# Nanobody swaps at the interface with a bacterial nucleotidyltransferase domain protein

Target, a bacterial polymerase beta nucleotidyltransferase domain-containing protein: MKVEDKKNGLTDQTIKKIQKVFENNRKIESVYLYGSRAKGNYRNGSDIDLTIKNSNVSYSDILKIETELDDLMTPYTIDLSIFEKIENDQLIAHINQLDVEFYKKEGN

Starting binder, a 118-residue nanobody (VHH): QVQLVESGGGLVQPGGSLRLSCAASGFTISSANMTWVRQAPGKGPEWIAVIESDGSTDRTDSTKGRFTISRDNAKNTLYLQMTSLKPEDTALYYCAKGEYNRASFEYRGPGTQVTVSS

Computed backbone of the complex, before any changes:
Amino acid sequence: MKVEDKKNGLTDQTIKKIQKVFENNRKIESVYLYGSRAKGNYRNGSDIDLTIKNSNVSYSDILKIETELDDLMTPYTIDLSIFEKIENDQLIAHINQLDVEFYKKEGN
Amino acid sequence: QVQLVESGGGLVQPGGSLRLSCAASGFTISSANMTWVRQAPGKGPEWIAVIESDGSTDRTDSTKGRFTISRDNAKNTLYLQMTSLKPEDTALYYCAKGEYNRASFEYRGPGTQVTVSS
């Protein structure tokens, strides 16, 4: 399911701004939305919970991407993680079950 | 229990050098991503340099290559070598243990103050 096709409380403009950050990083192949915005039980101030999937990103890459996301000056806290390094089995299962694609690199 | 204790800060003149140390206990620093972070009054935290568990390093562009992260695995100690210090480098400097799956600074030390005064 694509993020544009699920009610998540974000404007199309906000989604596009965030997607552009990922598009500008050649290492990022896909990003998935989870948490309350993916479940549909979000509040106005809820975080945007994102996880990078199937991508060869380092910890330093995550630090740089978080800085770029902060520079967008959105009113949201954007929490970014690496899916393949999550150790919490319940969280892994929820992310896979929700299956809300936030970004997918074109041409791969 | 994870503990990090920074030292080596102080008052220094512009153009000077300092070496910061971060003594780690409760974990092995060579098995973690380790980061130096600074926070100036009224500003948010700014990561400065990172050494990843595989030994690779990276640093923020804002310091223009003047700061170098390193570690001594036998002493379980992280270092930040600072050169050509400027007044804008004045901040609280702390080390942080990164979580493998996200940018996070919650496991950090109390920090060491660096003051660059002209």

Residues are numbered sequentially along each chain, not by an antibody scheme. The target site combines a helix, running from Tyr59 to Thr67, with a strand from Asp79 to Ile82 and the nearby Lys85 and Ile86. In the starting binder, Asn33 of CDR1, Trp47 of the framework, Val50, Glu52 and Asp58 of CDR2, and Phe105 of CDR3 meet the helix. CDR3 residues Tyr100 to Arg102 lie along the strand and the residues beyond it.

All structures and binding effects here are model predictions, and experiments might show otherwise.

## CDR3 between the helix and the strand

The swap S104R is predicted to stabilize the complex relative to the starting design. The binder's Ser104 only grazes target Tyr59, whereas arginine lies against target Ile62 and Glu66, forms a salt bridge with Glu66 and hydrogen-bonds to the backbone of Leu80. Its length and charged tip probably let it link helix and strand. Nearby, binder Arg102 gains contact with target Asp79, and binder Asn101 loses target Ile86. Arg104 is carried forward.

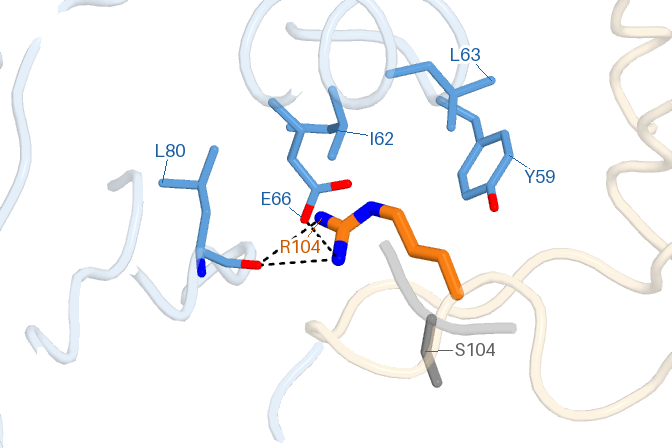
S104R with target Tyr59, Ile62, Leu63, Glu66 and Leu80, showing the old side chain in gray, the new one in orange and target residues in blue. Here and below, any dashes link polar atoms that lie close in one sampled model; the discussion ignores those that don't recur across predictions.

With N101V+R104H, predicted affinity is far lower than for the best design so far. Valine, like the asparagine it replaces, only brushes the target strand. Histidine hydrogen-bonds to target Asp79 but gives up the arginine's contacts with Ile62, Glu66 and Leu80, and binder Arg102 no longer rests on Asp79. The missing salt bridge is a likely cause, although the two swaps are not separated.

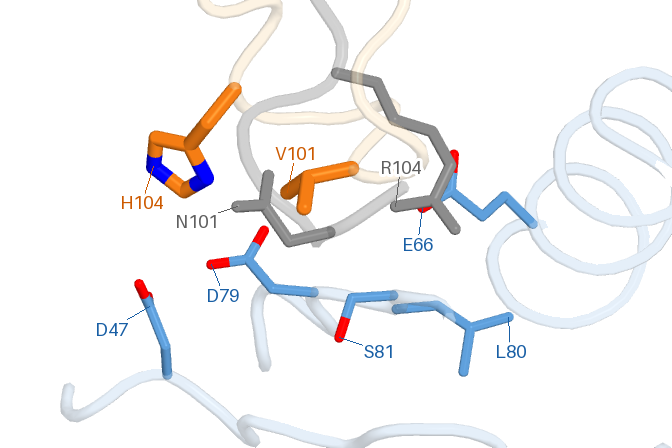
N101V+R104H near target Glu66, Asp79, Leu80 and Ser81, with the old binder overlaid on the new pose.

The mutant T35L+R104L is predicted to destabilize the complex. In CDR1, leucine turns a glancing contact with target Tyr59 into direct packing. Leucine at binder position 104, however, finds no lasting partner and can form neither a salt bridge nor a side-chain hydrogen bond. Any benefit in CDR1 appears too small to offset this, and neither swap is kept.

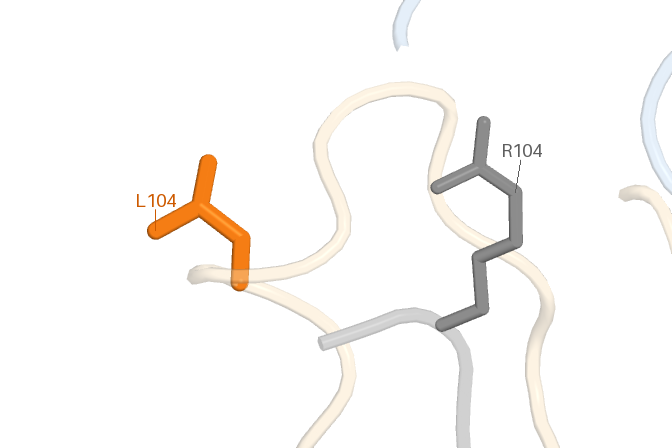
R104L, with the old binder overlaid on the new pose and no target residue near enough to draw.

## CDR1 and CDR3 around target Tyr59

Predicted affinity is higher with N33D+E99N. Both positions keep their roles: binder residue 33 sits against target Tyr59, and residue 99 hydrogen-bonds to it through the backbone. Elsewhere, binder Val50 and Glu52 lose their packing against Tyr59, as does binder Asp58 against target Ser60. The contacts therefore do not explain the gain, though moving a negative charge from CDR3 to CDR1 may contribute. Both swaps join Arg104 in the best design so far.

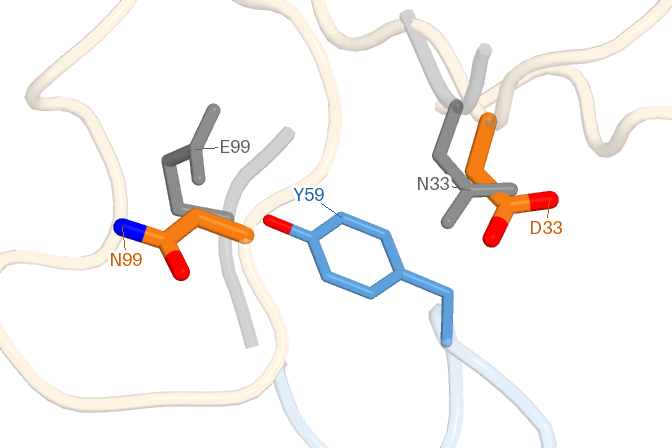
N33D+E99N beside target Tyr59.

G98M is predicted to destabilize the complex strongly. The binder's Gly98, at the base of CDR3, lies just within reach of target Tyr59, and with methionine there the nanobody cannot be placed reliably on the target. There may be no room for a long side chain, or the loop may need a backbone shape that glycine allows. Gly98 stays.

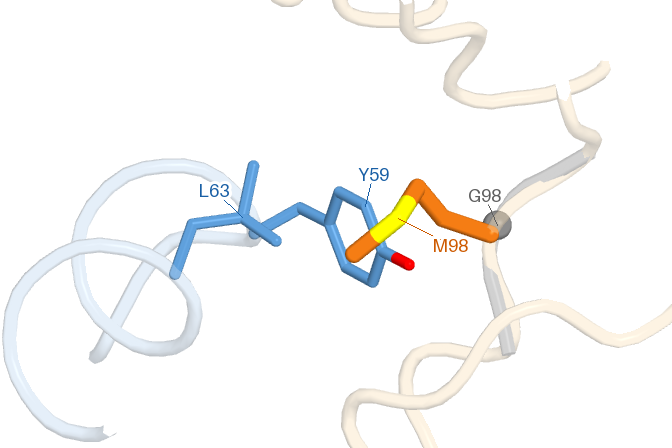
G98M near target Tyr59 and Leu63, with the mutant overlaid on the earlier pose.

For N99G+R104S, predicted affinity is much lower. In the best design so far, binder Asn99 makes the backbone hydrogen bond to target Tyr59, while Arg104 engages target Tyr59, Leu63, Glu66 and Leu80. The mutant has no dependable binding mode. Serine is too short to replace the arginine's contacts, and glycine may loosen the loop, so either swap could contribute.

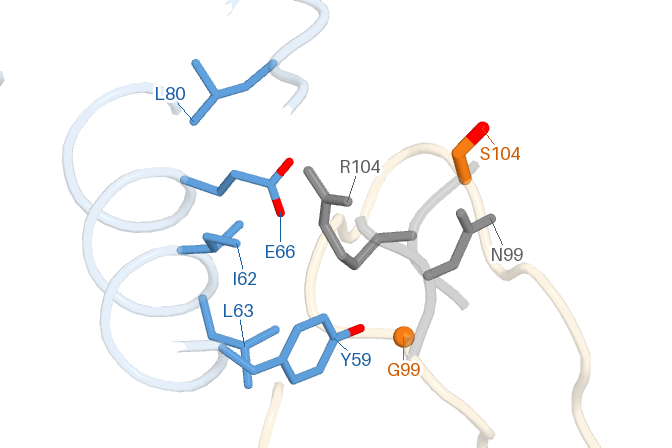
N99G+R104S overlaid on the earlier pose, with target Tyr59, Ile62, Leu63, Glu66 and Leu80.

## The CDR2 and CDR3 sides of the interface

D54N+N101T is predicted to stabilize the complex. Binder position 54, in CDR2, has no persistent target contact before or after. In CDR3, Asn101 only skims the target, whereas Thr101 settles against target Lys85 and Ile86, plausibly because its methyl group suits their nonpolar portions. Binder Asp58 also gains a hydrogen bond to target Ser60 as binder Glu52 loses one. Removing the charge at position 54 could matter too, so the credit belongs to the pair, and both are carried forward.

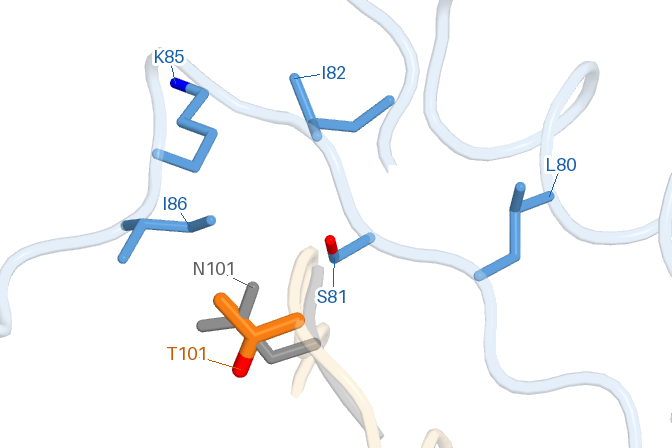
N101T with target Leu80, Ser81, Ile82, Lys85 and Ile86.

The single swap R104N lowers predicted affinity sharply. The binder's arginine lies against target Tyr59, Ile62, Leu63 and Glu66, pairs with the Glu66 charge and bonds to the Leu80 backbone. With asparagine, no reliable complex emerges. This isolates position 104 and suggests that hydrogen-bonding ability is not enough in a short, neutral side chain.

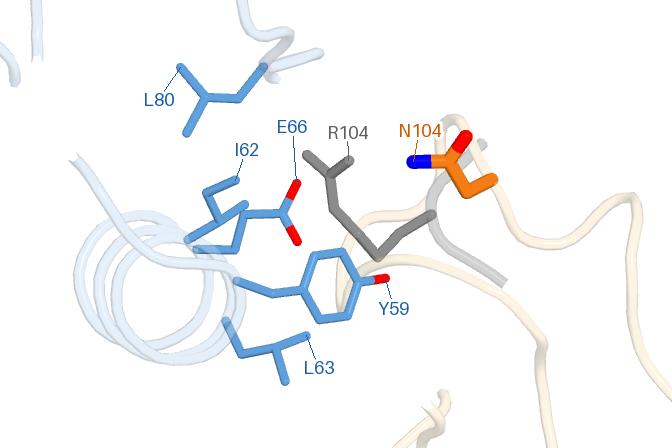
R104N overlaid on the earlier pose, among target Tyr59, Ile62, Leu63, Glu66 and Leu80.

In CDR2, E52F is predicted to destabilize the complex greatly. Binder Glu52 hydrogen-bonds to target Ser58 and the backbone of Ser60, while the placement of the mutant is uncertain. A carboxylate suits the start of a helix, where backbone amides lack partners. Phenylalanine cannot accept these bonds and probably crowds a polar spot.

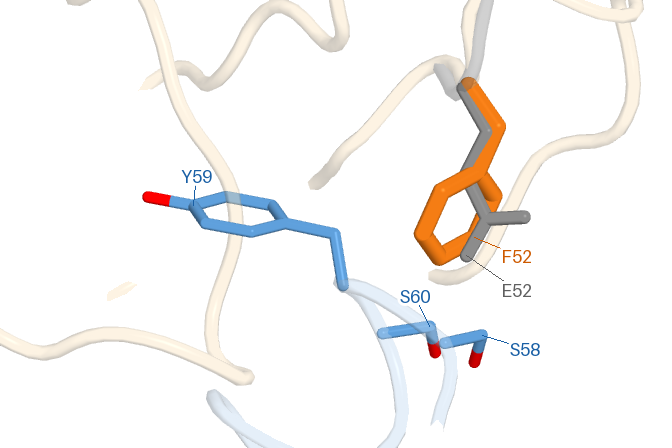
E52F overlaid on the earlier pose, beside target Ser58, Tyr59 and Ser60.

Predicted affinity is far lower for N99Y+Y100F. Before the swaps, binder Asn99 bonds to target Tyr59, and binder Tyr100 nestles among target Tyr59, Ile62, Ile82 and Lys85, pairing backbone to backbone with Ile82. The mutant cannot be positioned with confidence. Both new residues could in principle keep the backbone bonds, so added bulk at 99 or the missing hydroxyl at 100 may be responsible.

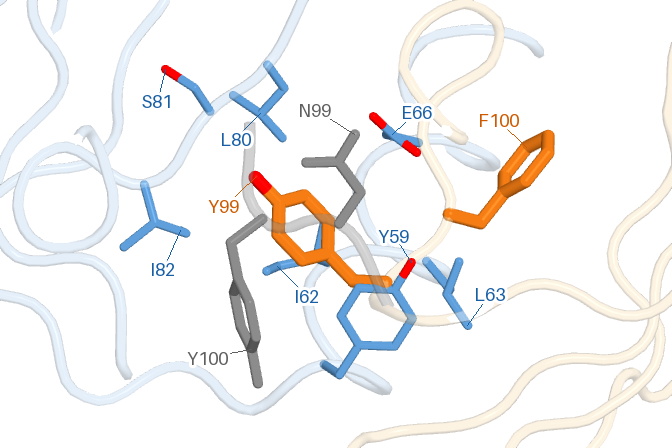
N99Y+Y100F overlaid on the earlier pose, with target residues including Tyr59, Ile62, Glu66 and Ile82.

The mutant N99T+F105S is predicted to be much less stable in complex with the target. The best design so far holds target Tyr59 through the backbone of binder Asn99 and covers target Leu63 with binder Phe105, but the mutant gives no trustworthy arrangement. Serine would remove a hydrophobic partner for Leu63, and branched threonine might reshape the loop. Their effects cannot be told apart.

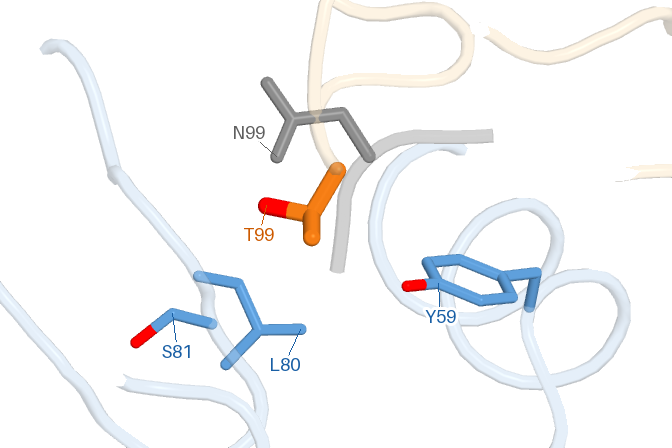
N99T with target Tyr59, Leu80 and Ser81.

## CDR1 against the helix

T35M gives a much lower predicted affinity. Binder Thr35 lightly touches target Tyr59 and Leu63, and methionine presses against both. Binder Arg102 gains salt bridges to target Asp47 and Asp79, and a hydrogen bond to target Ser60 passes from binder Asp58 to Glu52. Binder Phe105, however, loses its contact with Leu63. Methionine may compete with it for space, and the earlier mutant carrying Leu35 is also consistent with a preference for a small residue here.

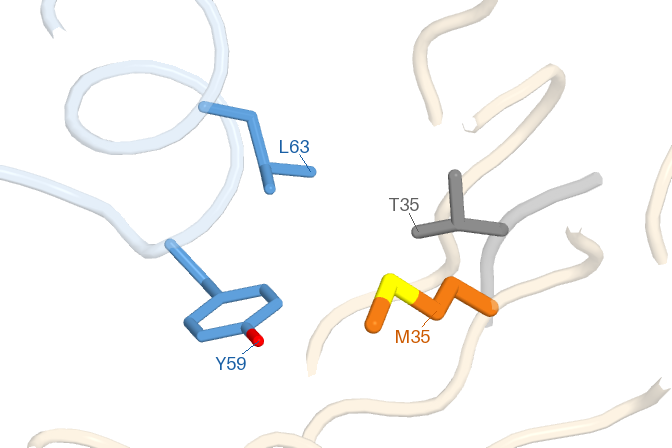
T35M beside target Tyr59 and Leu63.

D33N, which restores the starting residue, is predicted to destabilize the complex markedly. Either side chain rests on target Tyr59, but the surroundings shift. Binder Val50 and Glu52 regain packing against Tyr59, and binder Asp58 against target Ser60. Meanwhile, binder Trp47 loses hydrogen bonds to target Thr67 and the Leu63 backbone, and Glu52 loses its bond to target Ser58. This single swap shows that Asp33 matters in the current design, perhaps because its charge seats the nanobody in a way that favors those bonds.

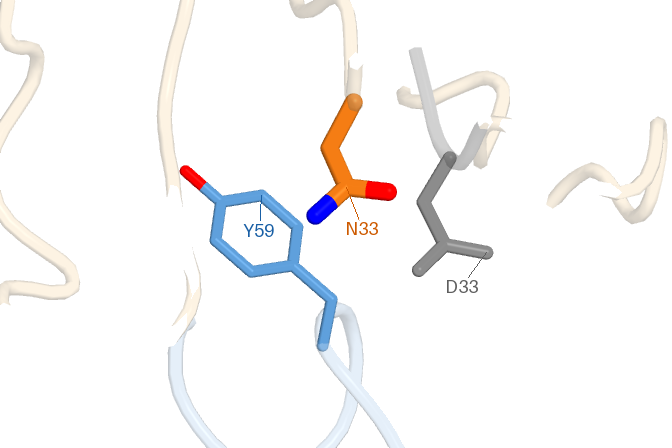
D33N next to target Tyr59.

## CDR2 and CDR3 across the helix and strand

With V50Q+D58T, predicted affinity is far lower. Binder Val50 sits against target Ser60 and Leu63, while binder Asp58 hydrogen-bonds to Ser60 and forms a salt bridge with target Lys64. The mutant has no well-defined position. Glutamine would bring a larger, polar group to a partly hydrophobic contact, and threonine would remove the charge opposite Lys64, so both are plausible causes.

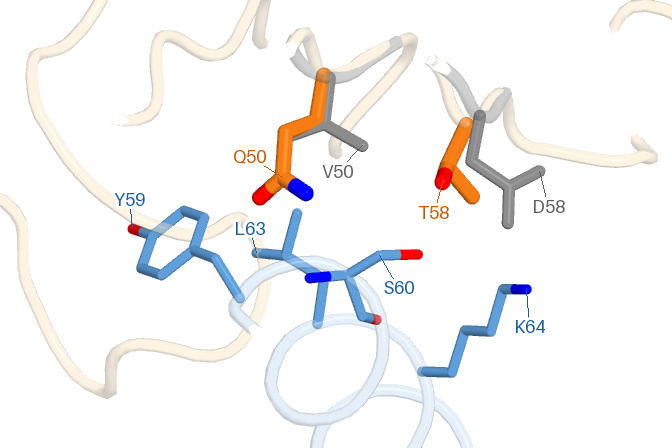
V50Q+D58T overlaid on the earlier pose, with target Tyr59, Ser60, Leu63 and Lys64.

D58W+R104W is predicted to destabilize the complex severely. The original binder residues form salt bridges with target Lys64 and Glu66, respectively, and hydrogen bonds with target Ser60 and Leu80. With two tryptophans, no convincing binding mode remains. Large aromatic surfaces appear to be poor substitutes for these charge pairs, at least when both are replaced together.

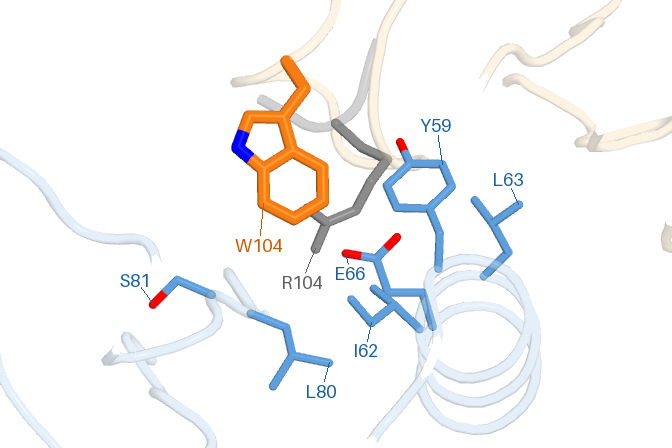
R104W overlaid on the earlier pose, with target residues including Tyr59, Ile62, Glu66 and Leu80.

The pair N54S+N99G has a much lower predicted affinity. Binder position 54 still makes no lasting contact. Gly99 only grazes target Tyr59, without the backbone hydrogen bond of Asn99, and the nanobody sits differently on the target. Both mutants containing Gly99 fare poorly, which suggests that flexibility here disturbs CDR3, although neither tests that swap alone.

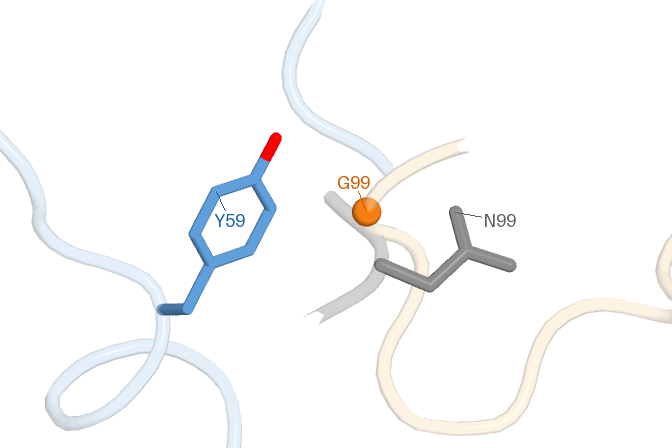
N99G beside target Tyr59.

For D58Q+R102F, the prediction is a strongly destabilized complex. Binder Asp58 bonds to target Ser60 and Lys64, whereas binder Arg102 makes only marginal contact with target Asp79. The mutant cannot be placed reliably. Loss of the Lys64 salt bridge would fit every replacement of Asp58, but each comes with a second swap, and here removing a positive charge near Asp79 may also count.

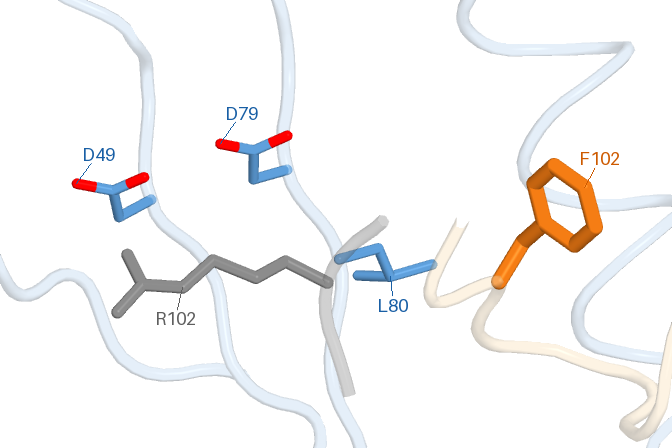
R102F overlaid on the earlier pose, near target Asp49, Asp79 and Leu80.

R104K leaves predicted affinity far lower. Lysine keeps the salt bridge to target Glu66, the bond to the Leu80 backbone and the contact with Ile62, and its backbone hydrogen-bonds to target Tyr59. It lacks the arginine's packing against Tyr59, Leu63 and Glu66. Binder Trp47 also loses its hydrogen bond to target Leu63, and binder Val50 its packing there. A bond to target Ser60 shifts from binder Asp58 to Glu52, and binder Arg102 gains a salt bridge with target Asp79. Charge alone thus seems insufficient, and the broad, flat guanidinium group of arginine probably fills the site better.

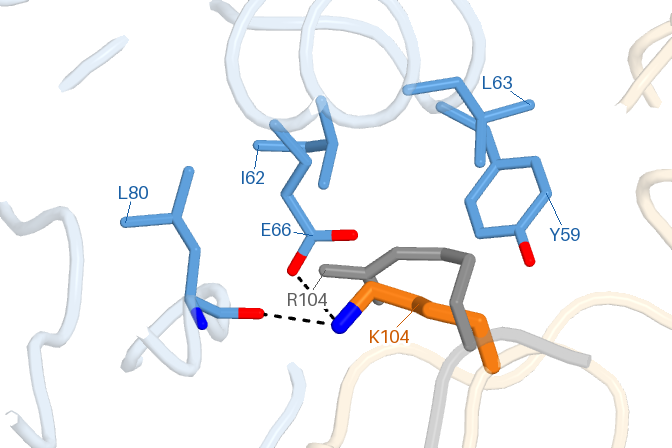
R104K with target Tyr59, Ile62, Leu63, Glu66 and Leu80.

## The whole interface

The best design overall carries N33D+D54N+E99N+N101T+S104R. Its predicted affinity is far higher than that of the starting nanobody, and its interface is modelled with confidence.

Final sequence: QVQLVESGGGLVQPGGSLRLSCAASGFTISSADMTWVRQAPGKGPEWIAVIESNGSTDRTDSTKGRFTISRDNAKNTLYLQMTSLKPEDTALYYCAKGNYTRARFEYRGPGTQVTVSS

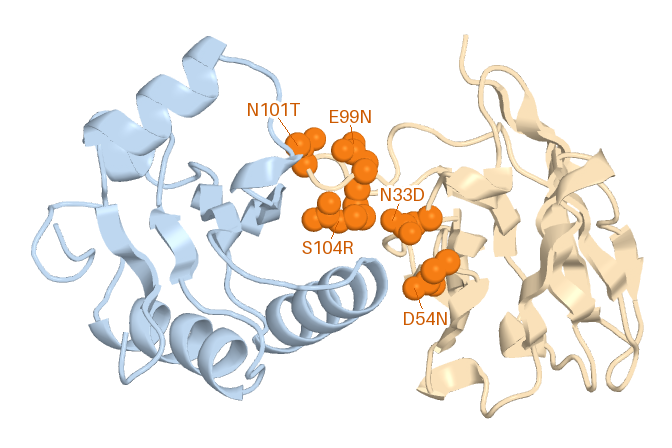
The final complex, with the target in pale blue, the binder in pale orange and side chains that differ from the start as orange spheres.

The predictions favor a binder that grips the helix and strand together. Arginine at binder position 104 does this by combining packing along the helix, a salt bridge to target Glu66 and a hydrogen bond to the Leu80 backbone. Beside it, binder Tyr100 fits between target Tyr59, Ile62, Ile82 and Lys85. Binder Thr101 covers target Lys85 and Ile86, though its benefit is seen only together with Asn54.

Along the helix, the favored design places acidic binder residues at position 33 beside target Tyr59, at 52 facing target Ser58 and Ser60, and at 58 opposite target Lys64. Hydrophobic binder residues Trp47, Val50 and Phe105 surround target Leu63, and the backbone of binder Asn99 holds target Tyr59.

The predictions argue most directly against replacing binder Arg104, even with lysine, against neutralizing Asp33, and against bulky hydrophobic residues at binder positions 35, 52 and 98. Paired swaps also caution against glycine at 99 and against giving up Asp58 or Phe105. At this site, extra contacts do not ensure higher predicted affinity when existing ones are lost in exchange.